The binder covers an exposed β-strand on its target, a DUF4329 domain-containing protein, together with the face of a neighboring helix. The middle of this surface is largely hydrophobic, and charged side chains line its rim.

Target sequence: MKIVSVILAAALGAGNPAWAQDTSELQLVKRVFDQLQPISISKNREYCGYIGRDAAGNVAFTKARRGRKGTCVPRDPDELAVVTASYHTHGAYSPNYVNELPSVEDMDGDEAEGIDGWVATPGGRLWYVDTQEMTIHLICDLGCLPADPAFVEGDTGEILPSYRYKALVQKIEEVGG

Starting minibinder, 68 residues: QDDDDDDDDEYFTLLDNGGWLYRKKGYPIIYLTEEEFEELIRYMLENEDDDDFWDEFYKKKGLFDDDQ

In silico complex, binder last:
Amino acid sequence: MKIVSVILAAALGAGNPAWAQDTSELQLVKRVFDQLQPISISKNREYCGYIGRDAAGNVAFTKARRGRKGTCVPRDPDELAVVTASYHTHGAYSPNYVNELPSVEDMDGDEAEGIDGWVATPGGRLWYVDTQEMTIHLICDLGCLPADPAFVEGDTGEILPSYRYKALVQKIEEVGG
Amino acid sequence: QDDDDDDDDEYFTLLDNGGWLYRKKGYPIIYLTEEEFEELIRYMLENEDDDDFWDEFYKKKGLFDDDQ
């Protein structure tokens, strides 16, 4: 008499649970960054929070905390049933900072919390930080998200579709140096 | 720490139909359409002027020299 109990799997998610999480989280984070990017850019401040799921299993995000130009401390995510990732924006375009990529500190911070991350850049790029592989992935390129009208392409050199941790360290040192 | 009990415990849930729930501890849950979500978020972000004032104040006092 397990037929009704097997239908429990349908109530927890149709078919392939691992894939469904990625799709709904991406949909949510793009909508969040669509709202945050204009003010993050105009104020030149980071905005940050967490992404996860509520008790019903729907994808959710904590209200953004307004940070500073290069830092942001998100609000406590205690009200989420599950925390899956952080999110933050990188503010306005500047030729003096490497902000078209997640930082090494972004990767370190997410790894220390045992979660992944999402980063929006002034050029309108969307990055995913995978802390199980310690790799950043370009999810969509320039202008995918709202971008700084003052953005000038090329200051960071060639941007690859992914960087493993060591490659990111080298890229940032190369551009900053 | 003590942020767990703050009135700022706010989060949004994205529903399968594309709408949103706005959840604030101690308050009724509010359903939002996508348009209402966008309007509410913009209102919240545009009404943070007090923080901008304090940041400028601290910069002028030399307490926050953190424009990286």

The binder's first strand pairs with the target's, its F12 and L14 making backbone hydrogen bonds to target F61 and V59. Its second strand supplies W20, and its second helix lies across target Q35, L36 and I39. The structures and effects on binding described here are all computed, so they are plausible estimates rather than measurements.

## Variant 1: position 13

The first change is T to S at position 13, in the binder's pairing strand, where threonine hydrogen-bonds to target D54 and rests against target N58. It is predicted to be helpful, and this variant becomes the parent, the design on which further changes are made.

Serine keeps the bond to D54 and lets go of N58, while binder Y11 and I41 gain contact with target D54 and F61, respectively. Losing the methyl group may let the interface settle a little differently.

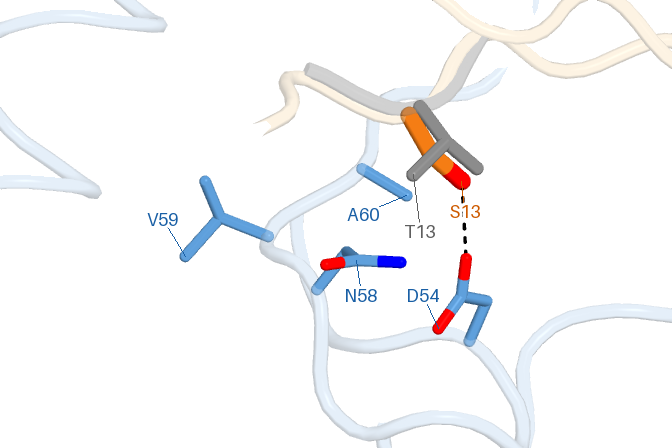
T to S at position 13, with the old side chain in gray, the new one in orange, and target D54, N58, V59 and A60 in blue. In every panel, a dashed line is a polar contact in that particular model; the text counts only contacts that most of the models share.

## Variant 2: position 27

Y to Q at position 27 alters a binder loop residue with no lasting hold on the target. The change is predicted to be harmless but brings no gain, so the parent stays. Glutamine makes no contact either, which probably explains the indifference.

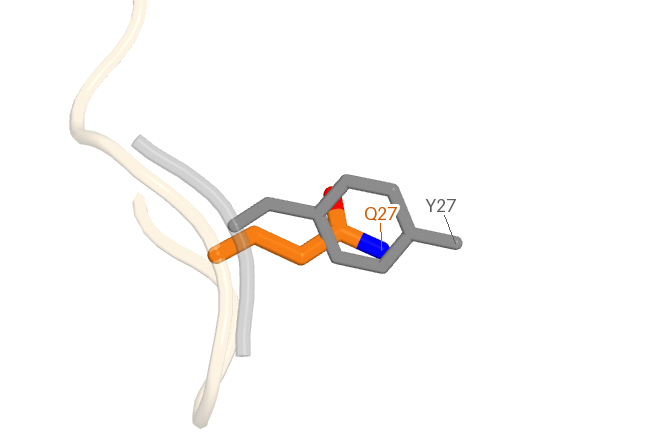
Y to Q at position 27, with no target residue near enough to draw.

## Variant 3: position 12

Binder F12 meets target F61 through both backbone pairing and packing. Changing F to H at position 12 is predicted to be very harmful, and phenylalanine stays.

Histidine keeps both interactions, though binder I41 loses touch with F61. A smaller, more polar ring is likely a poor partner for this hydrophobic patch.

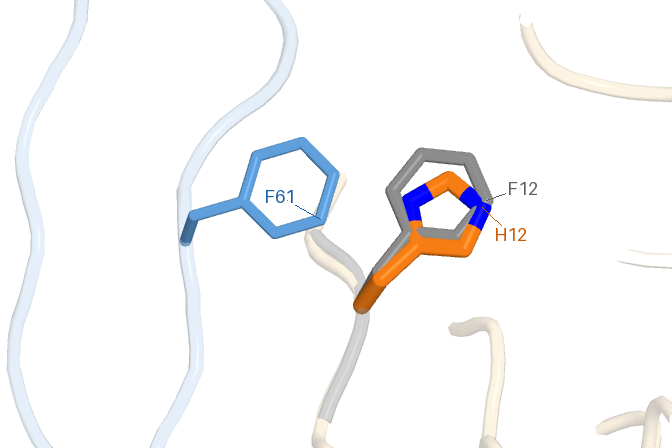
F to H at position 12, beside target F61.

## Variant 4: position 55

D to R at position 55 reverses a charge in the binder's third helix, where the aspartate does not engage the target. The prediction is that this is helpful, and R55 joins S13 in the parent.

Arginine finds no partner on the target, so contacts do not explain the gain. It might ease repulsion within this very acidic binder.

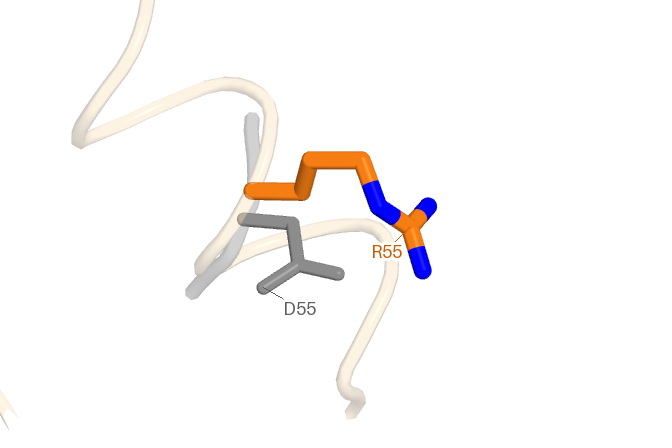
D to R at position 55, with no target residue within drawing range.

## Variant 5: position 7

In the binder's first helix, D7 forms salt bridges with target R65 and R75. Changing D to W at position 7 is predicted to be harmless, with no benefit, and is not kept.

Tryptophan makes no stable contact, and the salt bridge from binder D49 to target K63 also goes. Binder Y11 now touches target T62, and binder D9 nears the like charge of target D78. The lost bridges apparently contribute little.

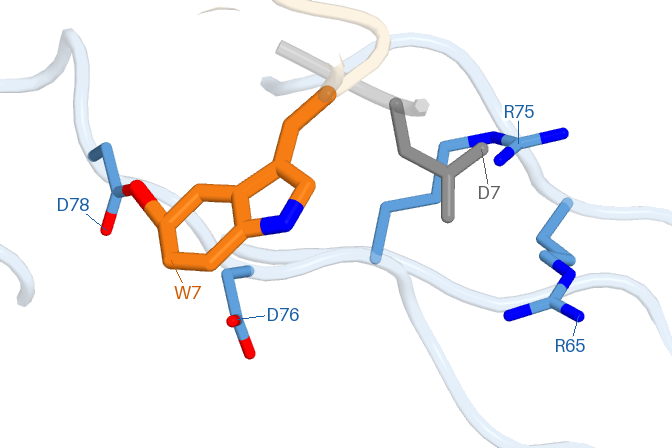
D to W at position 7, with target R65, R75, D76 and D78.

## Variant 6: position 11

Y to F at position 11 removes the hydroxyl from a binder strand residue nestled among target D54, A60, E79 and L80. The predicted effect is neutral, and the parent keeps tyrosine. Phenylalanine touches the same residues, suggesting that the ring does the work.

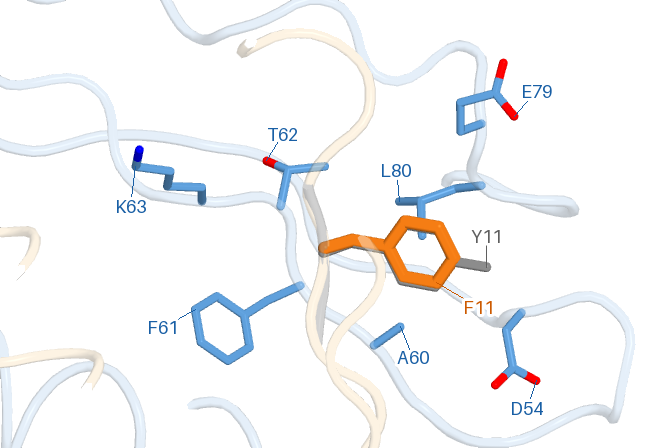
Y to F at position 11, among target residues including D54, A60, E79 and L80.

## Variant 7: position 12

F to M at position 12 replaces the ring lying against target F61 with a flexible hydrophobic chain. This is predicted to be harmful and is dropped.

Methionine preserves the pairing and the contact with F61. Binder E48 gains a hydrogen bond to the backbone of target R66, while binder D49 loses its bridge to target K63. Hydrophobicity alone seems not to replace a flat, rigid ring.

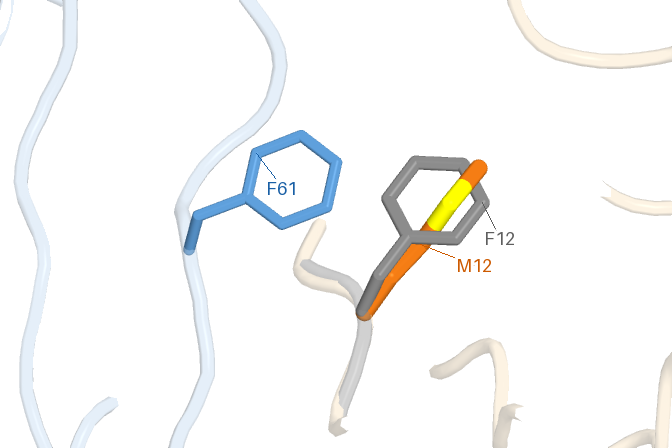
F to M at position 12, next to target F61.

## Variant 8: position 7

D to S at position 7 puts a small, uncharged residue in place of the aspartate that pairs with target R65 and R75. Predicted binding is about the same, so the parent stands.

Serine does not hold the target, and binder D5 and D9 come close to the acidic target D76 and D78. With both large and small replacements tolerated, these salt bridges look dispensable.

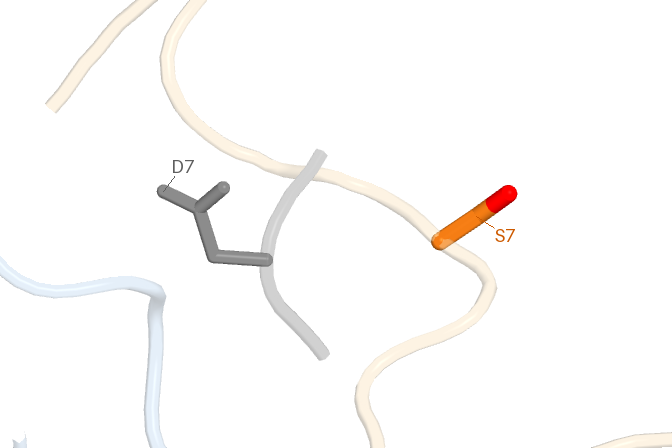
D to S at position 7, with the old binder overlaid on the new pose and no target residue close enough to show.

## Variant 9: position 13

S to H at position 13 enlarges the strand residue that hydrogen-bonds to target D54. The change is predicted to be harmless, without improving on the parent, and serine remains.

Histidine keeps that bond and leans on target D54 and A60. Binder Y11 trades target D54 for T62 and hydrogen bonds to the target backbone at D76 and E79, while binder I41 and D49 lose target F61 and K63. Gains and losses may cancel, and there is evidently room for a larger residue.

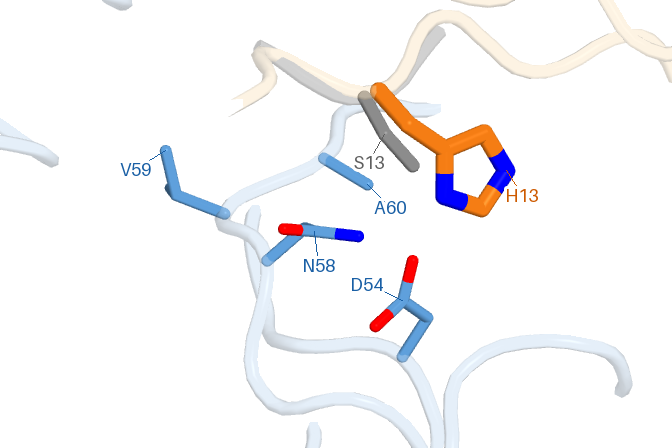
S to H at position 13, with target D54, N58, V59 and A60.

## Variant 10: position 10

Just before the pairing strand, binder E10 lies against target K63, making a backbone hydrogen bond and a salt bridge. Changing E to Y at position 10 is predicted to be harmful, so glutamate is retained.

Tyrosine keeps the backbone bond and the packing but offers a neutral hydrogen bond in place of the bridge. The lysine probably prefers a negative partner.

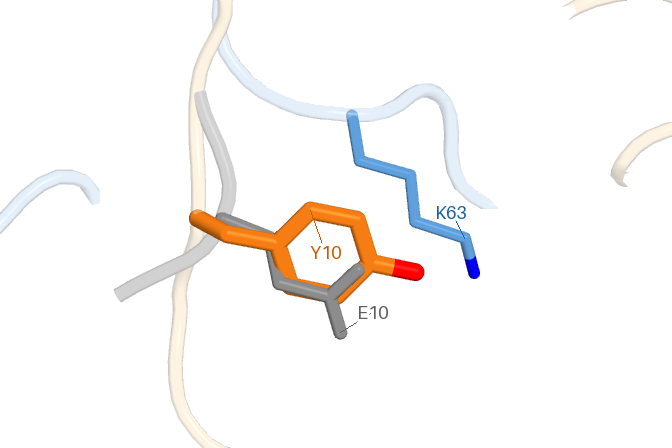
E to Y at position 10, alongside target K63.

## Variant 11: position 9

D to K at position 9 reverses the charge of a binder loop residue that sits against target E79, another acid. It is predicted to be helpful, and the parent now carries K9, S13 and R55.

Lysine still touches E79, without forming a salt bridge. Binder E10 loses its backbone bond to target K63, binder Y11 its contact with E79, and binder E48 its bridge to target R66. Relief of charge repulsion plausibly outweighs these losses.

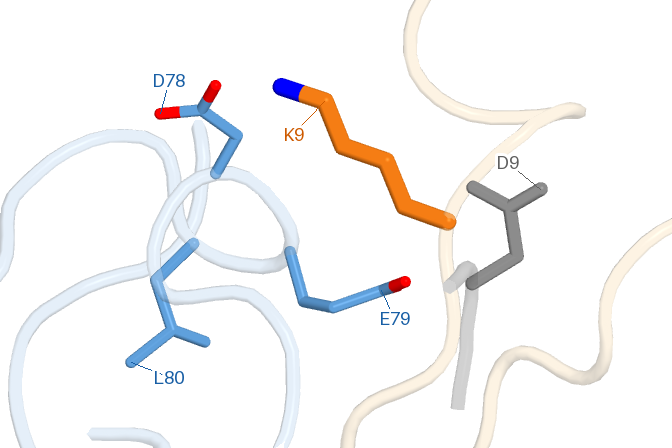
D to K at position 9, near target D78, E79 and L80.

## Variant 12: position 13

S to N at position 13 swaps the hydroxyl bonded to target D54 for an amide. In the prediction this is strongly harmful, and the parent is unchanged.

Asparagine still bonds to D54 and adds a hydrogen bond to the backbone of target V59, while binder Y11 regains target A60 and E79. These contacts do not explain the loss, and neither does size, since histidine was tolerated in the previous parent.

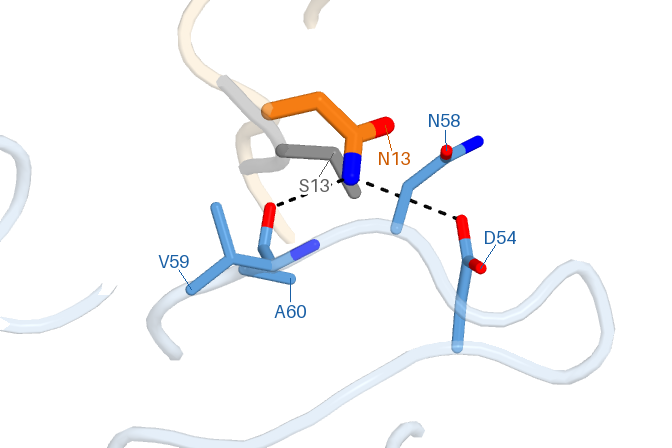
S to N at position 13, with target D54, N58, V59 and A60.

## Variant 13: position 38

On the binder's second helix, E38 rests against target Q35. Changing E to K at position 38 is predicted to make no real difference and is not adopted.

Lysine rests there too, and binder R42 gains a hydrogen bond to Q35. A long side chain of either charge seems to serve beside this neutral residue.

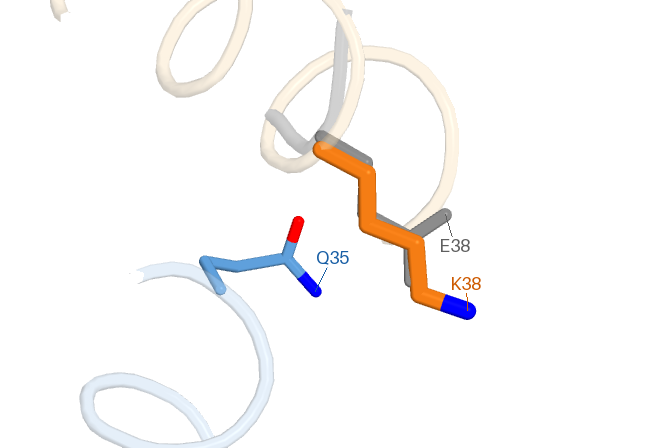
E to K at position 38, beside target Q35.

## Variant 14: position 20

W to F at position 20 shrinks the ring on the binder's second strand that spans target L28, R31 and F61. The change is predicted to be harmful, and tryptophan stays. Phenylalanine reaches the same residues but presumably covers them less fully.

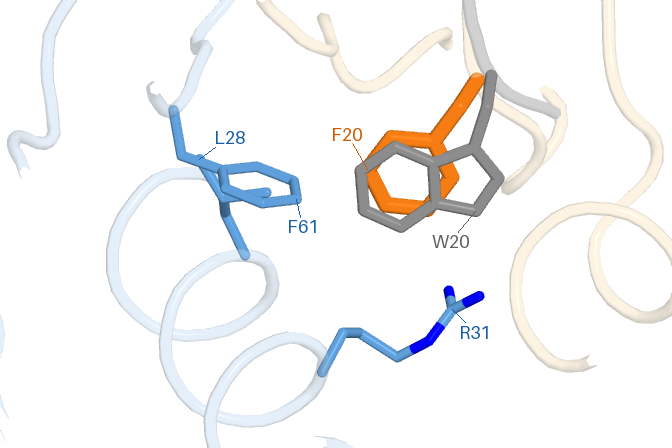
W to F at position 20, with target L28, R31 and F61.

## Variant 15: position 12

F to Y at position 12 adds a hydroxyl to the ring that contacts target F61. Predicted to be harmful, it is set aside.

The pairing and the contact with F61 persist. Binder R42, E46 and D49 pick up target Q35, I39 and K63, respectively, but the backbone of binder G18 loses its hydrogen bond to target R31. Taken with histidine and methionine, this suggests that the site prefers a ring without polar groups.

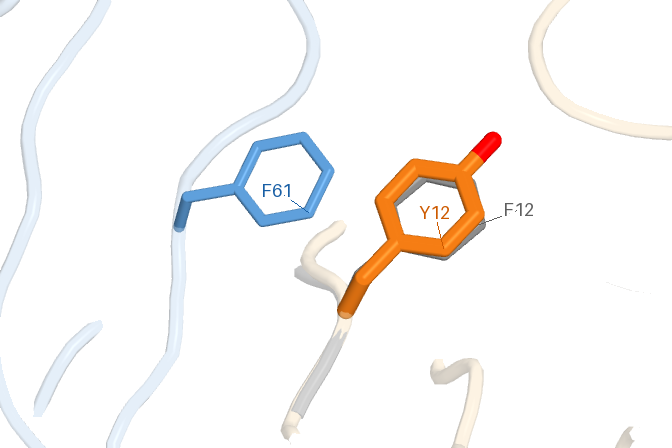
F to Y at position 12, against target F61.

## Variant 16: position 45

L45, on the binder's second helix, fits against target L36, I39 and Y47. Changing L to Y at position 45 is predicted to be harmful, and leucine is kept.

Tyrosine retains those neighbors and reaches target K63 and A64, hydrogen-bonding to the latter's backbone. Binder K9 gains a bridge to target D78, binder E10 recovers its backbone bond to K63, and binder Y11 shifts from target D54 to E79. The added contacts do not account for the result; perhaps the bulkier ring fits this hydrophobic site awkwardly.

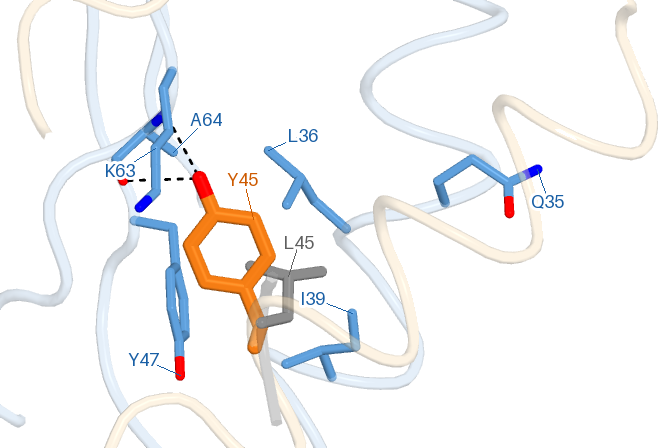
L to Y at position 45, with target Q35, L36, I39, Y47, K63 and A64.

## The final design and what the target wants

The best design is variant 11, which combines T to S at position 13, D to R at position 55 and D to K at position 9. It is predicted to bind far better than the starting design, and its interface is modelled with confidence.

Final sequence: QDDDDDDDKEYFSLLDNGGWLYRKKGYPIIYLTEEEFEELIRYMLENEDDDDFWREFYKKKGLFDDDQ

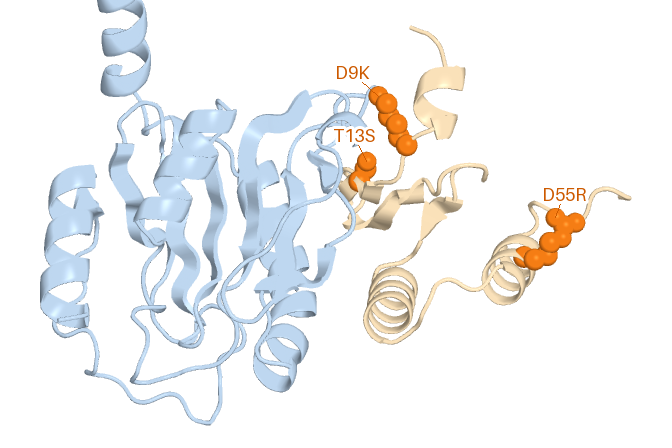
The whole final complex, with the target in pale blue, the binder in pale orange and the side chains that differ from the start as orange spheres.

The predictions favor a binder strand paired with target V59 and F61, surrounded by well-fitted hydrophobic side chains. On the binder, that means phenylalanine at 12, tryptophan at 20 and leucine at 45, with either tyrosine or phenylalanine at 11. Binder L14, F37, I41 and M44 also line the interface but are untested.

At the rim, they favor glutamate at binder position 10 for target K63, lysine over aspartate at 9 beside target E79, and serine or histidine at 13 for target D54. Away from the interface, arginine is preferred to aspartate at 55, while positions 7, 27 and 38 tolerate the replacements tried. The changes to avoid are a polar or non-aromatic residue at 12, asparagine at 13, a smaller ring at 20 and tyrosine at 10 or 45, even where the model shows extra contacts.